# A minibinder for an archaeal N-acetyltransferase

The target is an N-acetyltransferase from Candidatus Bathyarchaeota archaeon.

Target sequence: MKRKLSVNVRFAEPKDLDFCVESDYDPVDKIVLKRKVEEEAVILAEVDRKLVGYLRIEYLWLNIPYLSVIGVNEEYQRKGIGTAMIEFLGRHLLKQGHKVLYSSSQANENGVSEIVEFAIR

Starting binder: MTHSELVELFEKLSPEKKEEIQEANLKVSEEGTAEAAIALAELMLKSINEETGDPVPKFQIFLFNPEDIDKVEVYYAQLKELLSQ

Predicted complex (target, then binder):
Amino acid sequence: MKRKLSVNVRFAEPKDLDFCVESDYDPVDKIVLKRKVEEEAVILAEVDRKLVGYLRIEYLWLNIPYLSVIGVNEEYQRKGIGTAMIEFLGRHLLKQGHKVLYSSSQANENGVSEIVEFAIR
Amino acid sequence: MTHSELVELFEKLSPEKKEEIQEANLKVSEEGTAEAAIALAELMLKSINEETGDPVPKFQIFLFNPEDIDKVEVYYAQLKELLSQ
């Protein structure tokens, strides 16, 4: 019989700092990362109390949200965990009064003029 | 360039450019329109391009519609596609 995964999504706490350091593939200084944890800029996903997902945003000039990092541990991929973290992020940003989230690719050539609109009403 | 490098470039923009960007962001907050969000993104990218002279990455915009919560799956699919290149 199928078991449903119980996914818990939450903000990172100071106790999670080692996991954040290990999971962040676009690393920043550990003291900077600790500050981002304190600022609710880091979101984690847990399955059976095991940390398996990591998401970090930036607030450009303190008020423009920008998604920098998102990842799920390989053995837990394709199980809806990434979706759960994005849903949590979206609800959080909306509660803060934000109406937009930015991100970017690492593509080099001809990237300047390509802007994609999503979910515009 | 990496996301961290791009963030650092944004932080190094002149005070005049930062002020211009903040004014554009106020319009996004006040209006919540695609036009305002696109104008802000274009201003940010233009400002970086002027400083470096090099191509900048594609910049993606996700507008949240607070009246349409059932669009969260759409937002996720669009974001996931962006992050997978």

All structures and binding changes here are computed predictions, not measurements.

## The binder's first strand and its neighbouring helices

Can the N49F/F59N mutant out-bind the starting binder? No, it is predicted to fall short. Binder position 49 has no steady target contact either way. In the first strand, F59 lies against target Y66, Y102 and S104 and shares a backbone hydrogen bond with E114, whereas asparagine only grazes S104. Losing the ring is the likelier cause, though the changes are not separated. The starting binder remains the working design, which only an improvement replaces.

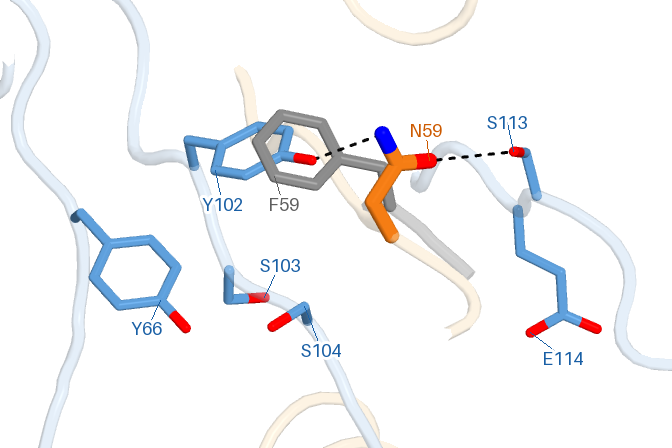
F59N near target Y66, Y102, S104 and E114, with the old side chain gray, the new one orange and target residues blue. Each close-up shows one of several predicted models, with close polar atoms joined by dashes; the text follows the consensus of the predictions, so the two can differ.

Does E42Q strengthen binding? No, predicted binding stays about the same. Neither side chain steadily touches the target from this spot in the binder's third helix, so the charge seems to matter little. E42 stays.

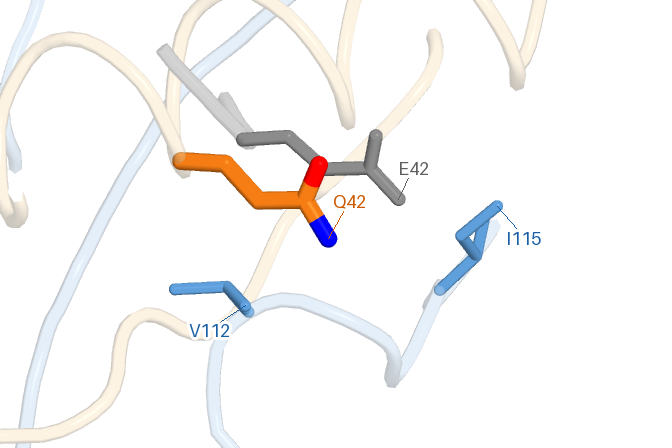
E42Q near target V112 and I115.

Is binding impaired by L63W? Yes, the model says so. The binder's L63 pairs its backbone with target F118. Tryptophan rests against target K99 and V100 instead, and the binder's fourth helix loses contact with target I70 and I86. The bulky ring may cost more than it adds.

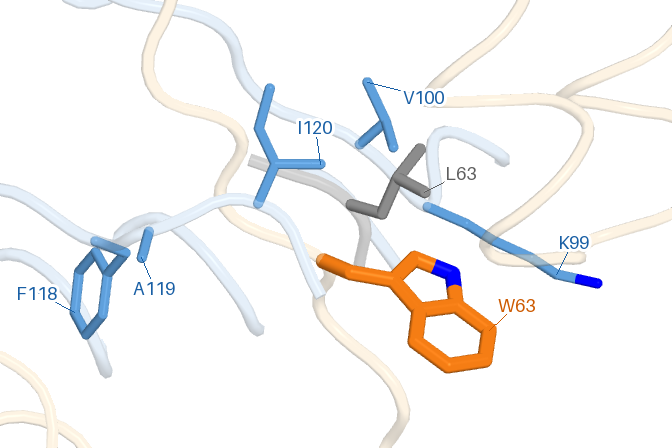
L63W near target K99, V100 and F118.

What does L6A/P57A do to complex formation? It is predicted to be strongly disfavoured. In the binder's first helix, L6 leans on target Y66, a contact alanine loses. In the loop before the strand, P57 touches target S104, while A57 makes a backbone hydrogen bond to S113. Lost nonpolar contact could explain the drop, but either change may be responsible.

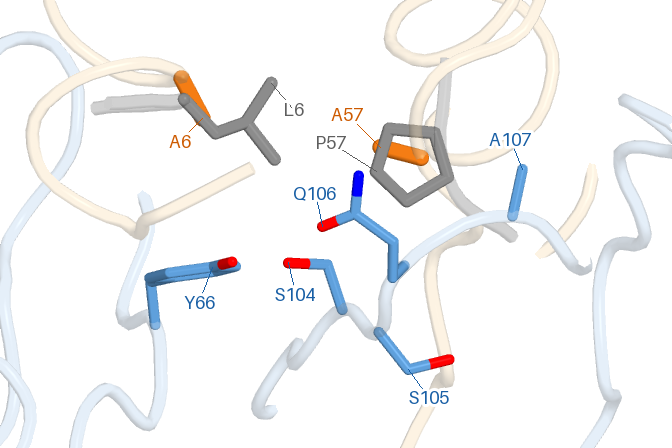
L6A and P57A near target Y66 and S104.

Can I38K/P55E out-bind the working design? No, it is expected to bind less well. The binder's I38, in the third helix, meets target I115, which lysine hardly reaches. Its loop residue P55 touches target E109, and glutamate does not. Both new charges seem ill suited, one facing a hydrocarbon and the other an acid.

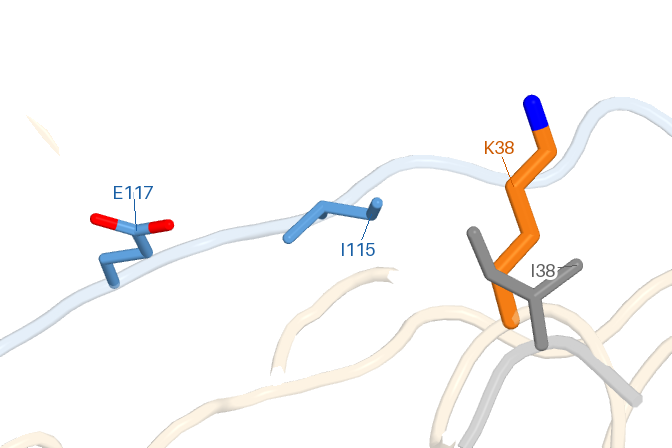
I38K near target I115 and E117.

Does A41T strengthen binding? No, modelled binding gets weaker. Alanine, in the binder's third helix, sits against target Y102. Threonine keeps that contact and adds a hydrogen bond, but the binder moves and its S4 loses hydrogen bonds to target D26. The site probably has little room for a branched side chain.

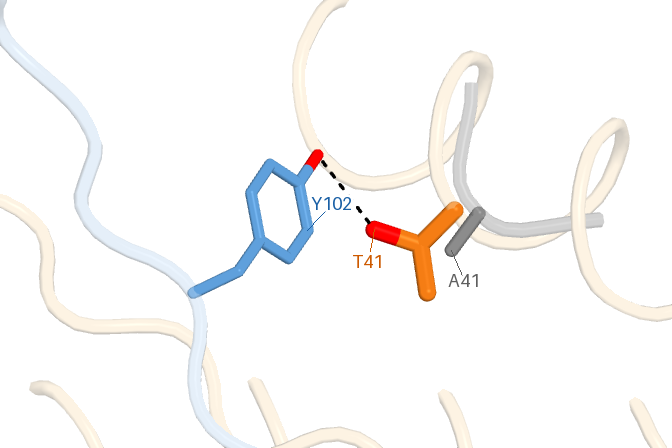
A41T beside target Y102, with the old binder laid onto the new pose.

## The loop leading into the strand

Is binding impaired by P57D? Not at all; it is predicted to be greatly enhanced. Where the binder's proline touches target S104, aspartate pairs its backbone with S105 and lies against Q106 and A107. Proline has no backbone NH to donate, so replacing it may help the strands pair. The binder also resettles, bringing its F64 against target I86. This mutant becomes the working design.

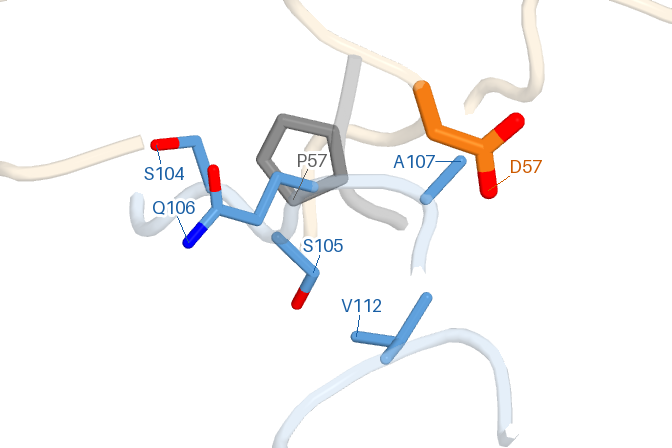
P57D near target S104, S105, Q106 and A107.

How does Q22R/D57E affect complex formation? The prediction favours it. In the binder's second helix, Q22 hydrogen-bonds to target N63, while arginine finds no steady partner. E57 keeps the contacts with target Q106 and A107 but loses the backbone pairing with S105, and binder F62 gains target V116. These contacts do not clearly explain the gain. Both changes enter the working design.

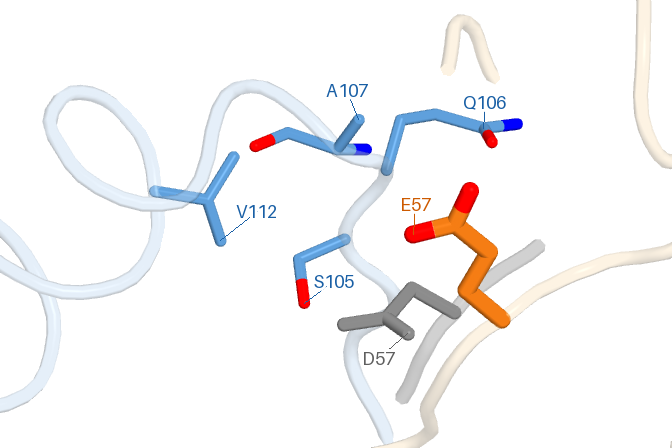
D57E near target S105, Q106 and A107.

## The pocket around binder position 64

Can F64I/Y76A out-bind the working design? No, it is predicted to fall far short. The binder's F64, just past the strand, nestles among target I86, G90, L94, K99 and L101. Isoleucine trades I86 and L101 for L93 and V100, suggesting a poorer fit. In the binder's second strand, Y76 has no steady target contact, while alanine touches target E117. The binder shifts, and either change could contribute.

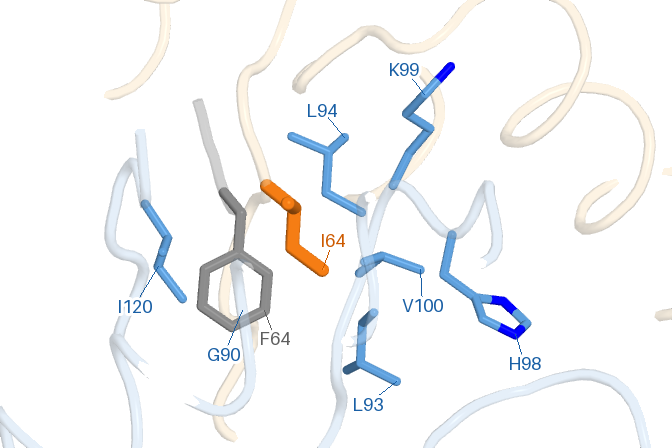
F64I near target G90, L93, L94, K99 and V100.

Does F59Q/F64W strengthen binding? No, predicted binding is much weaker. The binder's F59 now rests on target S104, whereas glutamine only brushes Y102, S103 and S104. Tryptophan retains most of F64's neighbours but loses target K99, backbone hydrogen bond included. The larger ring may fit awkwardly, though this is also another polar replacement for F59.

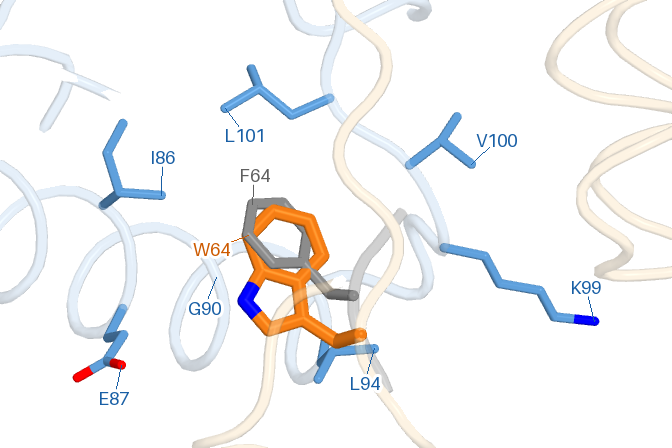
F64W near target I86, G90, L94, K99 and L101.

Is binding impaired by Q60K/F64L? Yes, severely, according to the model. In the binder's strand, Q60 pairs its backbone with target S103 and makes further hydrogen bonds to S103 and the S104 backbone. Lysine keeps only the pairing. Leucine at 64 loses target I86, G90 and L101 while gaining L93 and V100. Phenylalanine seems to suit this pocket, although no mutant replaces it alone.

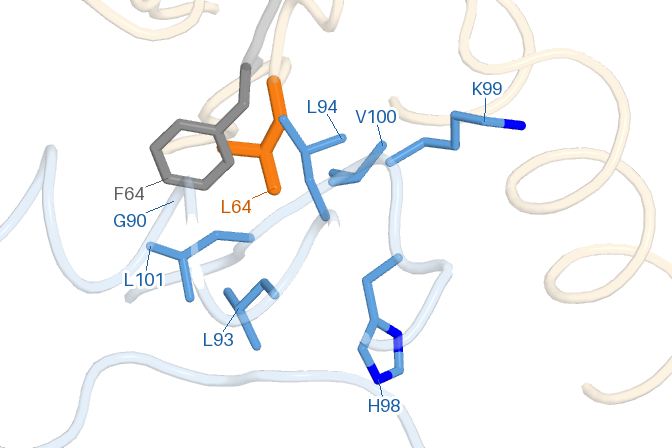
F64L near target G90, L93, L94, K99 and L101.

## The second helix and the strand edge

What happens to complex formation with N25F? It is predicted to be heavily disfavoured. In the binder's second helix, N25 touches target I64, and phenylalanine reaches W61 and N63 as well. Yet the binder moves, and its F62 and I69 lose target I120 and E87. The extra bulk may push the partners out of their fit.

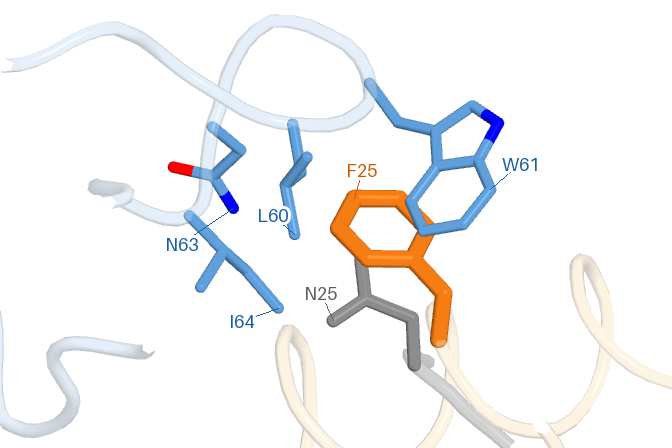
N25F near target W61, N63 and I64, with the old binder laid onto the new pose.

Can K58Y out-bind the working design? No, it is expected to bind far less well. Both residues pair the binder's backbone with target S105, and tyrosine also presses against that serine. The binder repositions, and its E57 loses target A107. The ring may disturb the adjoining loop, or the charge may matter, though K58 has no steady salt bridge in the working design.

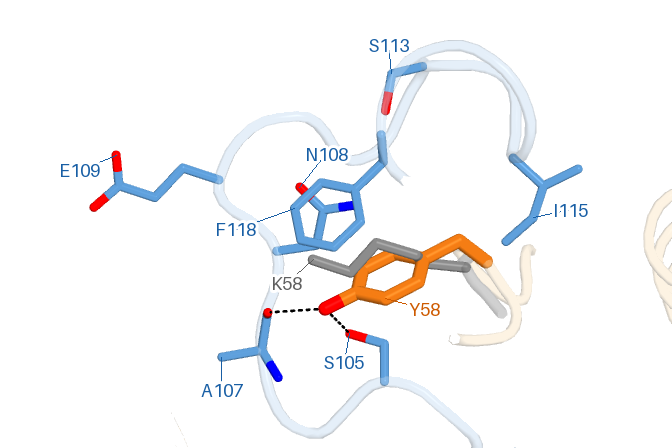
K58Y near target S105, A107 and E109.

Does E57A/K58M strengthen binding? No, computed binding drops sharply. Alanine keeps target A107 and pairs with the S105 backbone, but loses Q106. Methionine keeps lysine's backbone pairing and reaches target V116, while binder F62 loses V116 and I120. The changes cannot be separated, but backbone pairing at 57 is apparently not enough.

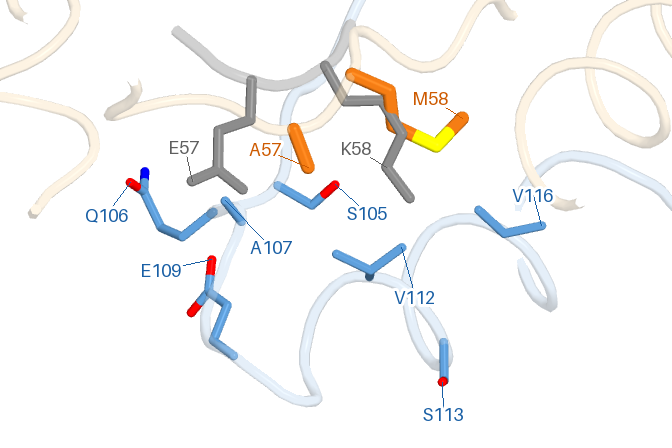
E57A and K58M near target S105, Q106, A107 and V116.

Is binding impaired by I21V/I61T? Yes, the predicted loss is large. In the binder's second helix, valine still touches target W61, and in its strand, threonine still touches target Y102. However, the binder shifts, and its V28 and A41 lose target V100 and Y102. Smaller side chains, one of them polar, probably fill the space around these rings less well.

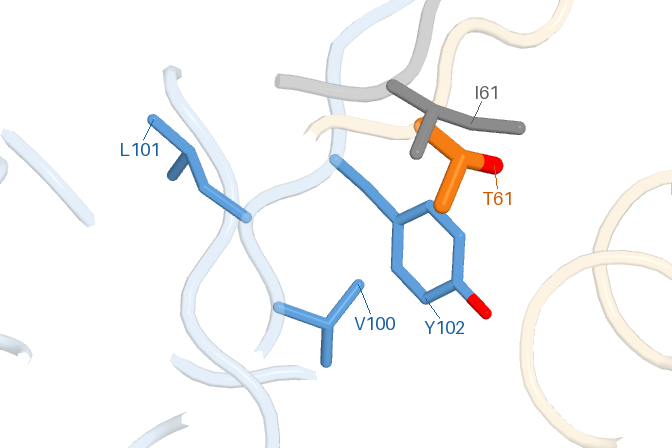
I61T near target V100, L101 and Y102.

How does complex formation respond to E57D? It is predicted to be strongly disfavoured. The binder's glutamate lies against target Q106 and A107, while the shorter aspartate has no steady contact. Aspartate does reach those residues when binder position 22 is glutamine, so length alone cannot explain this. Glutamate's advantage is established here only alongside R22.

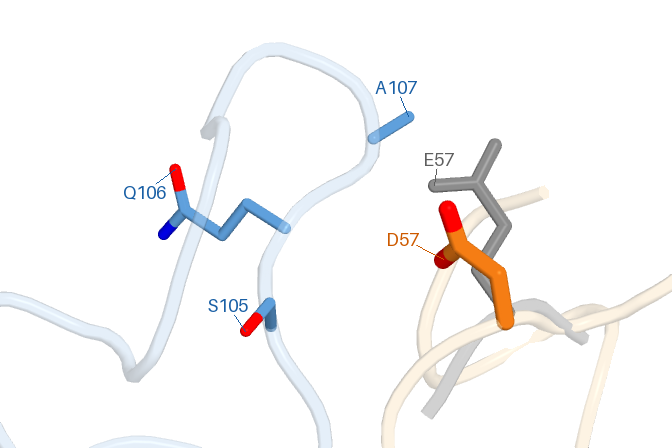
E57D near target S105, Q106 and A107.

Can Q60A out-bind the working design? No, its predicted binding is far weaker. Alanine preserves the backbone pairing with target S103 but loses glutamine's other hydrogen bonds to S103 and S104. The binder shifts, and its F62 leaves target V116 and I120. As with the lysine replacement, this suggests that the amide side chain helps hold the strand in place.

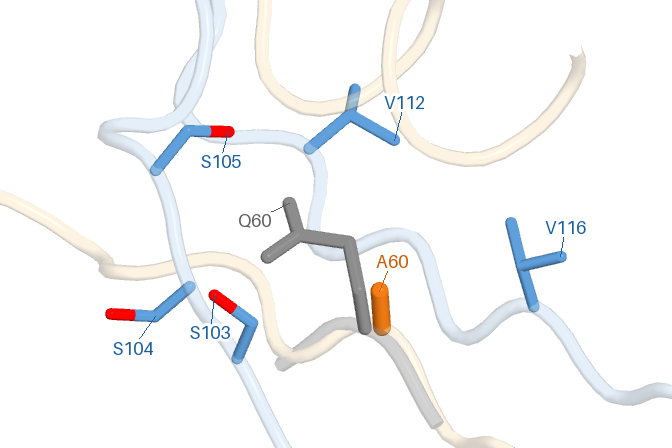
Q60A near target S103, S104 and S105.

## The whole interface

The best design overall carries Q22R and P57E relative to the start. It is predicted to bind far better than the starting binder, with a confidently modelled interface.

Final binder: MTHSELVELFEKLSPEKKEEIREANLKVSEEGTAEAAIALAELMLKSINEETGDPVEKFQIFLFNPEDIDKVEVYYAQLKELLSQ

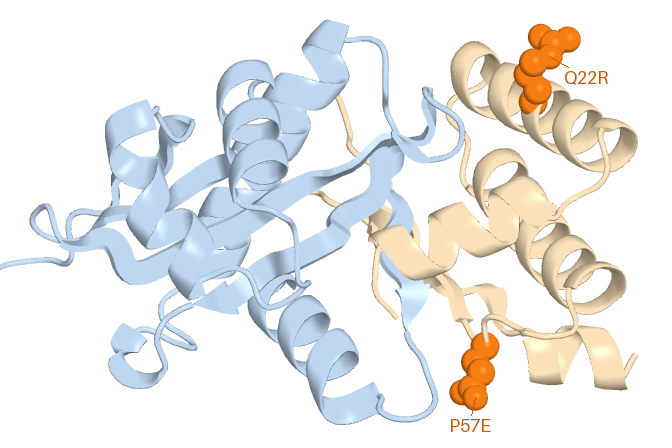
The final complex, with the target pale blue, the binder pale orange and side chains that differ from the start as orange spheres.

The predictions favour a binder whose residues 58 to 64 pair their backbone with target K99 to S105. Just before that stretch, they prefer an acidic residue to proline at binder position 57, beside target Q106 and A107, and specifically glutamate when R22 is present. Single changes also support keeping the binder's lysine at 58, hydrogen-bonding glutamine at 60 and leucine at 63.

The nonpolar preferences are less certain because they come from paired changes. They point to binder F59 against target S104, F64 among target I86, G90, L94 and L101, and L6, I21 and I61 against target Y66, W61 and Y102 respectively.

The predictions discourage polar replacements for those nonpolar residues, large rings at binder positions 25, 58 and 63, and threonine in place of the small A41. An added local contact tends not to pay when contacts elsewhere are lost with it.